Q: The target is a DUF2064 domain-containing protein from Acidimicrobiia: MHLTIIAKTPEPGRVKTRLCPPCTAKQAAEIAAAALADTVDAIDATVGVSPWVGLVRRVLLLDGRADEWIPDGYDVVTQRGDGLAERLANGFADLGPGVVVGMDTPVAGRWLGEALRTVAAGCDAIGLASDGGFWVIGLATIDPQVFERIPMGESHTGLAQLRRLHRLCRPVRMLPMTRDLDDVNDLRDHARSDEPGRLATVARSVVDRLG

The starting minibinder has 72 residues: MKRSEDELNRRITFSPEQSRDFVRVAADLPGVPDFDLLFAMILAIREAGGDPARYRRLRDRAKRELRRRYRR

The two are predicted to dock like this:
């Protein structure tokens, strides 16, 4: 069983481009790197305690360069496919049953243990995102039909994915919904929060410089 | 308002049965935004307090209200 981050390498101009303007490309990349680092910390905290110690493969399912920023104890697997649906299908085919989480929702990390328990019990897991997608998906068995022709990047993506799991007669637990960090208003909300971690710290620094 | 919705959302999961029920309700209400439907179902689950009969009554009331709100 694996717990996997699906991510892009946080490079200027390639991540969080909806923050630009008003952020610079470098600021947006710093925000993405902070979110990724906080997500890594949430995974490590989850699998570093009973019952998961030594039982969960930590994976970075990566689009982009793998260099010295790769966290210790993570296997790097390159994303394969054209578009997110194919990349998820191929990711699960390569990795087997497990949980895949995005890099943008580190505050939802408290639910990753529930996702693992759900998959270990033979049940799928999904968490919907406020933009209409999903922030996490766990599969107890691998079937390429799960992602086949799912409309990714749309306001109904999460519901379409949930409908597909149901149509395939797969039991699925829904985890709590999250808000993604998509625009400068989301960034300002993070900056005003008392949340610990790198994302909140970087968000405060960037927002202060925007004035 | 917004903080209360975020806190409620962070605490509620849907069992496999409730997940299937969410999909059925969504099919019955095709004009209702997914976000509105999800929050209505979260409230029904929370207020039911684990009672299946109370959940069904609250869900059905929410369906009627959403249908009325989004009727053409």
């Amino acid at each position: 069983m694996h717990l996997t981050i699906i991510a892009k390498t946080p490079e200027p101009g390639r991540v969080k481009t909806r923050l630009c303007p008003p952020c610079t490309a470098k600021q947006a990349a710093e925000i993405a790197a902070a979110a990724l680092a906080d997500t890594v910390d949430a995974i490590d905290a989850t699998v570093g305690v009973s019952p998961w110690v030594g039982l969960v493969r930590r994976v970075l399912l990566l689009d982009g360069r793998a260099d010295e920023w790769i966290p210790d104890g993570y296997d790097v697997v390159t994303q394969r496919g054209d578009g997110l649906a194919e990349r998820l299908a191929n990711g699960f085919a390569d990795l087997g049953p497990g949980v895949v989480v995005g890099m943008d929702t580190p505050v939802a990390g408290r639910w990753l243990g529930e996702a693992l328990r759900t998959v270990a019990a033979g049940c799928d897991a999904i968490g919907l995102a406020s933009d209409g997608g999903f922030w996490v998906i766990g599969l107890a068995t691998i079937d390429p039909q799960v992602f086949e022709r799912i409309p990714m990047g749309e306001s109904h993506t999460g519901l379409a994915q949930l409908r597909r799991l149901h149509r395939l007669c797969r039991p699925v637990r829904m985890l709590p919904m999250t808000r993604d960090l998509d625009d400068v208003n989301d960034l300002r909300d993070h900056a005003r929060s008392d949340e610990p971690g790198r994302l909140a710290t970087v968000a405060r620094s960037v927002v202060d410089r925007l004035g | 308002m917004k903080r209360s919705e975020d806190e409620l959302n962070r605490r509620i999961t849907f069992s496999p049965e409730q997940s299937r029920d969410f999909v059925r309700v969504a099919a019955d209400l095709p004009g209702v935004p997914d976000f509105d439907l999800l929050f209505a179902m979260i409230l029904a689950i929370r207020e039911a307090g684990g009672d299946p009969a109370r959940y069904r009554r609250l869900r059905d009331r929410a369906k009627r209200e959403l249908r009325r709100r989004y009727r053409r």

Where do they meet?

A: The site includes a target helix bearing Leu159, Leu162 and His166, a strand and loop from Val172 to Arg179, and nearby Trp111. The structures and binding effects are a prediction model's plausible guesses, and none is measured.

Q: Binder Arg10, in helix 1, hydrogen-bonds through its backbone to target Trp111. Any binding benefit from R10V?

A: None, it's a predicted liability. Val10 only grazes target Pro176, while binder Arg11 settles against Trp111. The lost bond involves the backbone, so the replacement may act through local geometry.

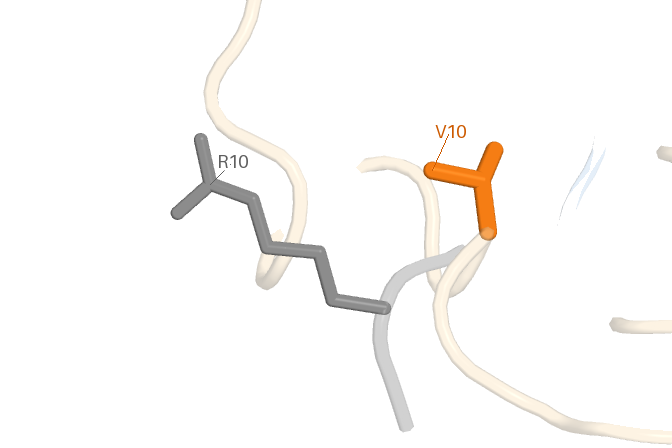
R10V, with the old binder overlaid on the new pose: old side chain gray, new one orange, and no target residue (otherwise blue) close enough to draw. The close-ups each come from a single predicted structure, whose polar contacts are dashed; the description keeps to bonds found in a majority of the models.

Q: Binder Ile12 brushes target Leu175 and Pro176, and binder Pro16 rests on Pro171 and Val172. Would the I12S, P16F design be predicted to bind weaker or stronger?

A: Much weaker, by prediction. It has no reliable placement. Phenylalanine may fit poorly at the start of helix 2, but either replacement could be responsible.

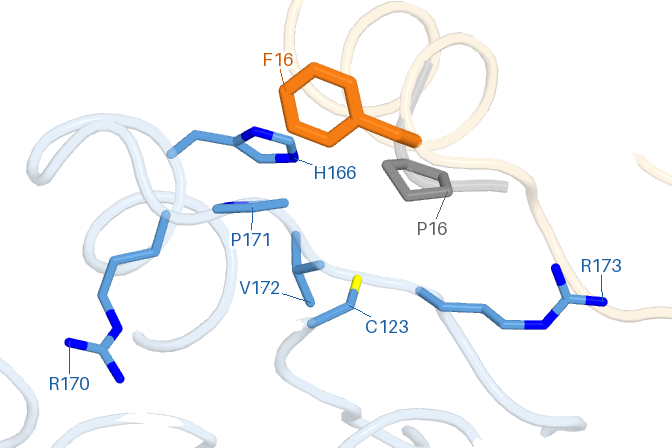
P16F, with target residues including His166, Pro171 and Val172.

Q: Binder Arg10 bonds to target Trp111, which Arg11 skims; binder Phe14 and Asp34 meet Met174 and Leu159, respectively. Is R10M, R11E, F14W, D34A expected to enhance or reduce affinity?

A: Expected to reduce it sharply. The binder shifts, and its Glu11 and Ala34 make no lasting contact. Met10 loses the Trp111 bond, though Trp14 holds on to Met174. Several lost contacts may add up.

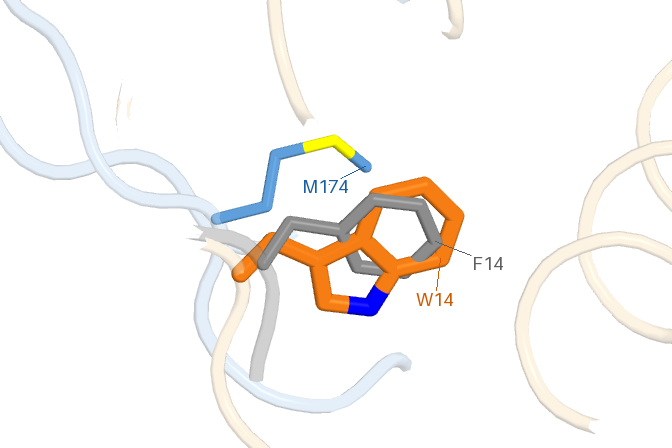
F14W beside target Met174.

Q: I'm thinking about D6W, R10T, S15V, R20H. Binder Asp6 has no stable contact, Arg10 bonds to target Trp111, Ser15 skims the strand, and Arg20 leans on target His166. Worth it?

A: Probably not; binding is predicted to fall. The binder sits differently, and none of the new residues steadily engages the target. Losing the arginines' contacts may contribute.

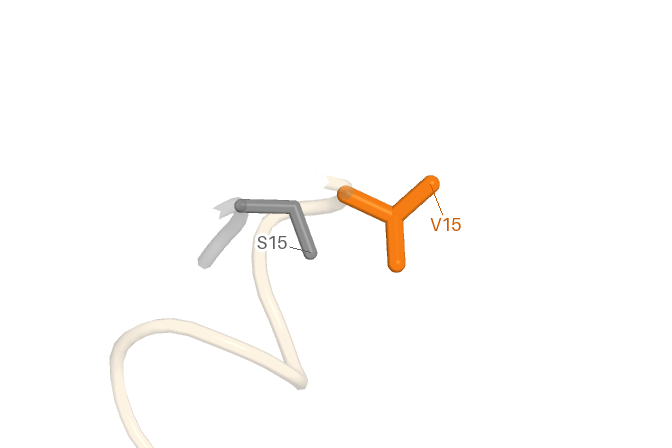
S15V, with the old binder overlaid on the new pose and no target residue in drawing range.

Q: Binder Lys2 has no steady partner, Thr13 touches target Trp111, Leu175 and Pro176, and binder Phe22 and Val23 cover the Leu162 patch. Does K2R, T13I, F22L, V23P weaken or strengthen the modelled grip?

A: Weakens it greatly in the prediction, leaving no convincing arrangement. Proline inside helix 2 is a plausible cause, since it interrupts helical hydrogen bonding.

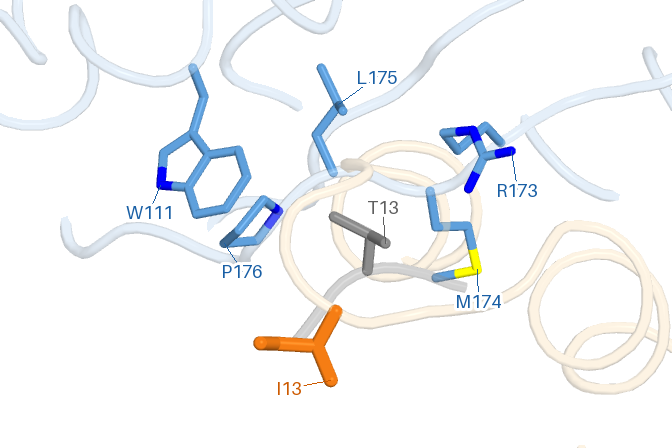
T13I overlaid on the earlier pose, near target Trp111, Leu175 and Pro176.

Q: Binder Ile12 only brushes target Leu175 and Pro176. Is the I12A design expected to bind worse?

A: No, it's predicted to bind better, and becomes the working design. Ala12 brushes the same residues, so the contacts don't explain the gain.

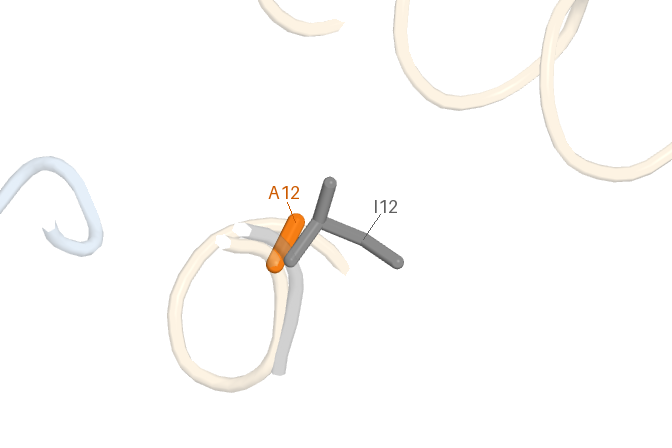
I12A, with no target residue near enough to draw.

Q: Binder Ser19 now hydrogen-bonds to target His166 and the Val172 backbone, while binder Asp34 lightly touches the Leu159 area. Any benefit from S19Q, D34P?

A: None, it's a large predicted liability. Gln19 keeps those bonds, and Pro34 grazes target Gly132 and Met177, but binder Arg10 and Thr13 lose Trp111. Extra bulk or a proline in helix 3 may unsettle distant contacts.

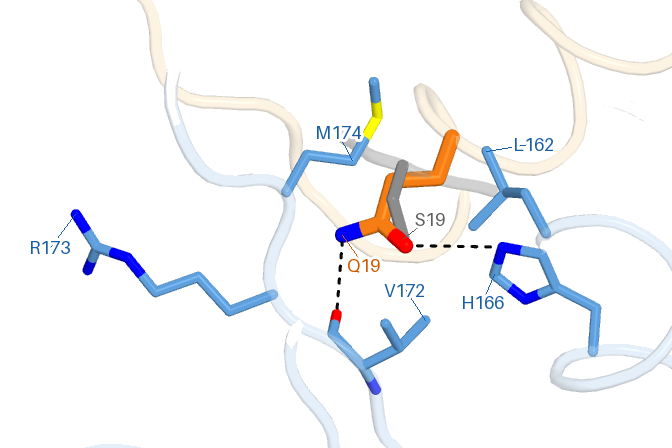
S19Q among target His166, Val172 and Met174.

Q: Binder Phe14 pairs backbones with target Met174, and Asp34 has only those glancing contacts. Would F14L, D34Q be expected to bind weaker than the working design, or stronger?

A: Stronger, as predicted here, and both carry forward. Leu14 preserves the pairing and packing, while Gln34 hydrogen-bonds to the backbone of target Ser155. That bond may help, though neither replacement is isolated here.

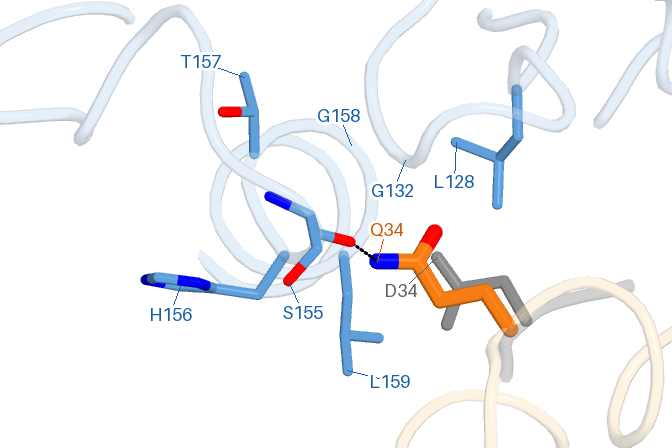
D34Q near target Leu128, Gly132, Ser155 and Leu159.

Q: Binder Arg11 just reaches target Trp111. Is R11E expected to enhance or reduce affinity?

A: Expected to do neither, so the working design stands. Glu11 only skims target Trp111 and Pro176, perhaps too loosely for its charge to matter.

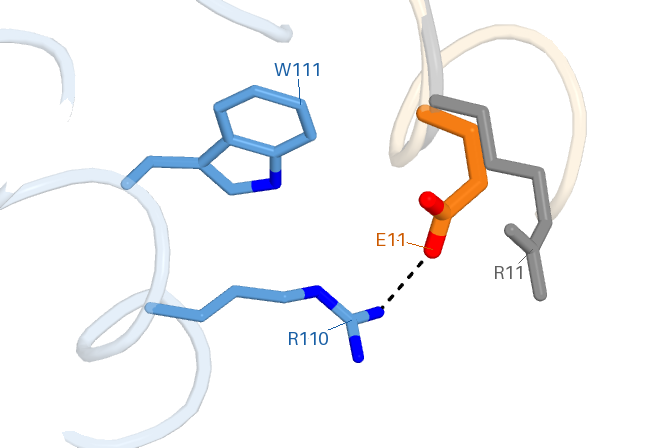
R11E beside target Arg110 and Trp111.

Q: Binder Leu14 and Ala26 lie against target Met174 and Leu159, respectively. Is L14Y, A26Y worth it?

A: Not for binding; no change is expected, and neither is kept. Tyr14 retains the pairing, and Tyr26 reaches target His156, Leu159 and Arg163. Binder Phe22 loses target Leu128 and Leu162, possibly cancelling the gains.

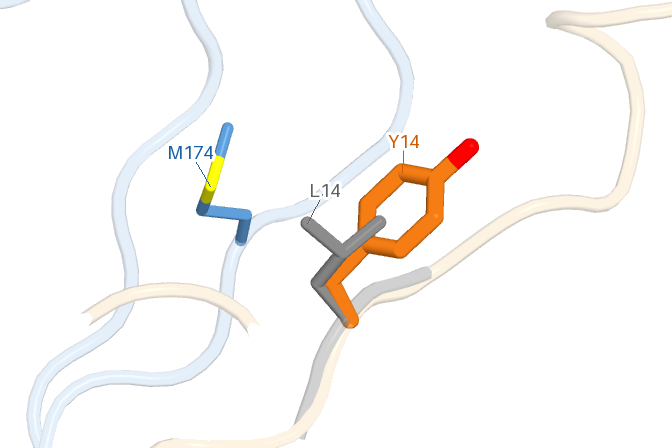
L14Y beside target Met174.

Q: Binder Arg11 and Ala12 make faint contacts, Thr13 sits on target Trp111 and Leu175, and Phe35 on target Ser130 and Met177. Does R11E, A12F, T13I, F35E weaken or strengthen the predicted grip?

A: Strengthens it, as modelled, making this the working design. Glu11 and Glu35 form salt bridges with target Arg110 and Arg179, respectively. Ile13 extends its packing to target Glu114 and Pro176, while Phe12 stays peripheral. Charge pairing and nonpolar packing may both help, although R11E alone is neutral.

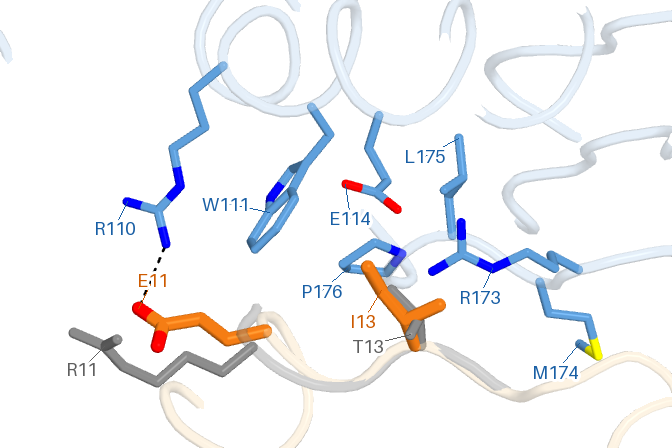
T13I and R11E near target Arg110, Trp111, Glu114, Leu175 and Pro176.

Q: Binder Ala26 touches target Leu159, and Gln34 now hydrogen-bonds to the target backbone at Ala129, Gly132, Gly133 and Leu159. Is A26L, Q34P expected to bind worse?

A: Yes, far worse by prediction. Leu26 still meets Leu159, but Pro34 disengages and binder Phe22 loses some packing. Proline cannot donate hydrogen bonds and may distort helix 3.

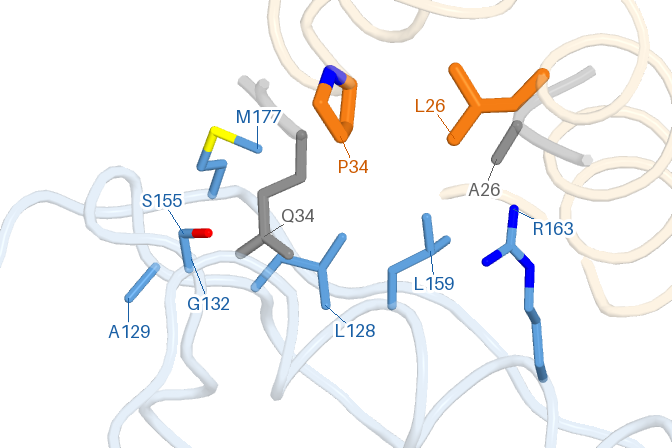
Q34P and A26L near target Ala129, Gly132, Leu159 and Arg163.

Q: Binder Arg10 now bonds to target Ser130, Ile13 covers target Trp111, Ser19 bonds to target His166 and Val172, and Phe22 fills the Leu162 patch. Any benefit from R10L, I13Q, S19L, F22M?

A: None, it's a severe predicted liability. No dependable complex emerges, perhaps because polar bonds and nonpolar packing are disrupted together.

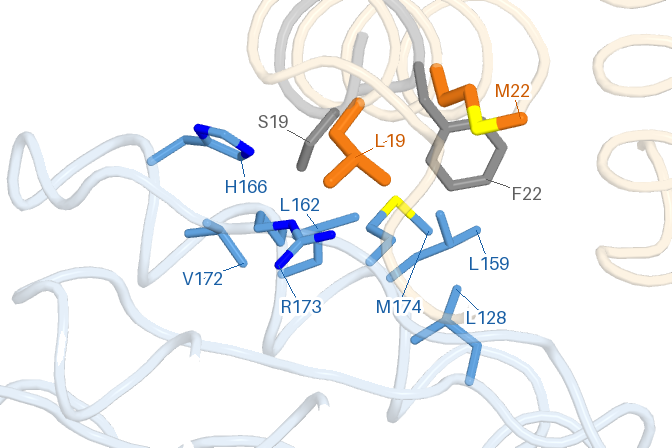
S19L and F22M overlaid on the earlier pose, near target Leu162, His166, Val172 and Met174.

Q: Binder Gln34 bonds to the target backbone around Gly132. Would Q34D alone be predicted to bind weaker or stronger?

A: Much weaker, as modelled, with no trustworthy placement. Glutamine's amide can donate hydrogen bonds, whereas the shorter, charged aspartate side chain cannot. Earlier designs dock with Asp34, so this dependence probably reflects the surrounding sequence.

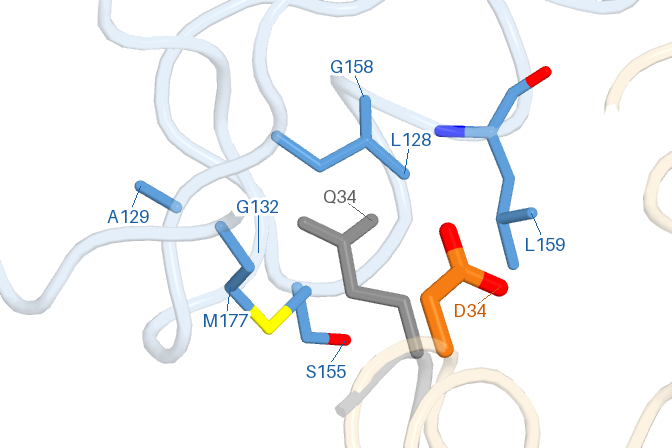
Q34D overlaid on the earlier pose, near target Ala129, Gly132 and Leu159.

Q: Binder Phe12 skims the target around Leu175, and Leu38 rests on target Met174 and Met177. Is F12Q, L38S expected to enhance or reduce affinity?

A: Expected to reduce it. Gln12 stays peripheral, Ser38 keeps only Met177, and binder Phe39 loses that methionine. Binder Glu35 also loses a bond to target Ser130. Small, polar serine probably covers the methionines poorly.

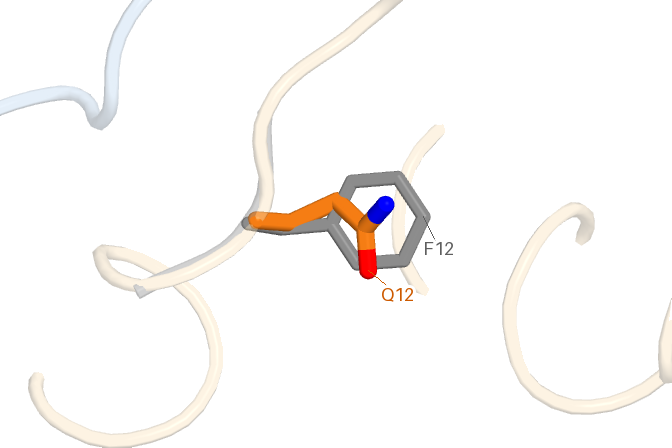
F12Q, with no target residue in drawing range.

Q: Binder Pro16 lies along target Pro171 to Arg173, and Gln34 has its backbone partners. Is P16Y, Q34M worth it?

A: Probably not; binding is predicted to fall steeply. Tyr16 gains a backbone bond to target Val172, but Met34 lies against target Leu128, Gly132 and Met177 without hydrogen bonding. Packing may be a poor substitute for the amide, though tyrosine could share the blame.

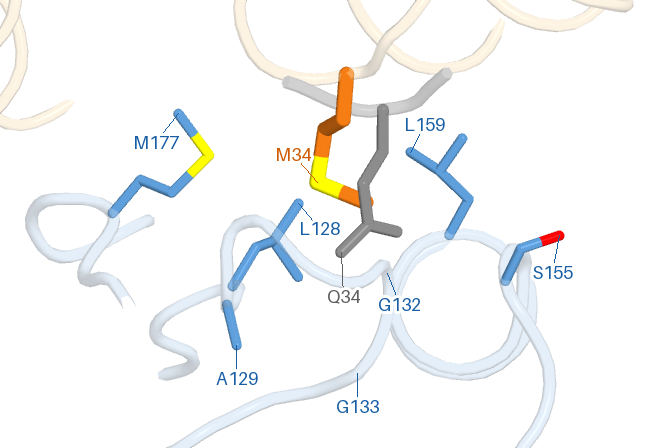
Q34M near target Leu128, Gly132 and Met177.

Q: Binder Leu14 pairs with target Met174, and Leu38 spans both methionines. Does L14K, L38A weaken or strengthen the modelled grip?

A: Weakens it greatly, as computed. Lys14 trades Met174 for a backbone bond to target Arg173, and Ala38 keeps only Met177. Binder Phe12 gains packing, but its neighbours leave target Trp111. Uncovering Met174 probably lets the loop rearrange.

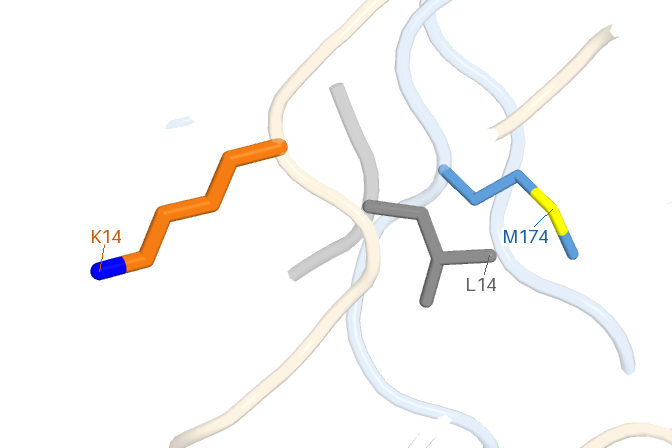
L14K beside target Met174.

Q: Which design comes out best?

A: The one carrying R11E, I12F, T13I, F14L, D34Q and F35E relative to the start. Its interface is confidently modelled, and it is predicted to bind far better.

Its sequence is: MKRSEDELNREFILSPEQSRDFVRVAADLPGVPQEDLLFAMILAIREAGGDPARYRRLRDRAKRELRRRYRR

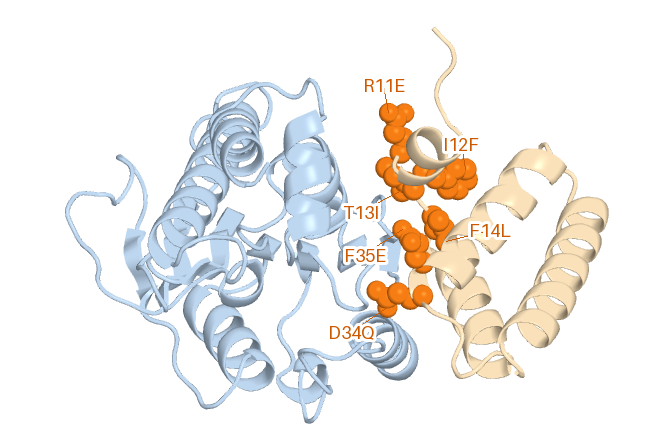
The final complex, with the target pale blue, the binder pale orange and side chains that differ from the start as orange spheres.

Q: What does this target want from a binder?

A: The predictions favor glutamine at binder position 34, bonding to the target backbone around Gly132. This is the best-isolated side-chain preference at the interface.

Other preferences are inferred from contacts and combined replacements. Nonpolar binder residues Ile13, Phe22, Val23, Leu38 and Phe39 cover the target's Trp111, leucines and methionines. Position 14 suits a hydrophobic residue that preserves backbone pairing with target Met174. Binder Pro16 and the small, polar Ser19 fit beside the target strand, while Glu11 and Glu35 complement target arginines.

The predictions argue against proline at 23 or 34, aspartate or methionine in place of Gln34, aromatics at 16, larger residues at 19 and small ones at 38. Every design replacing Arg10 also fares worse. Added contacts may bring little when they displace existing ones.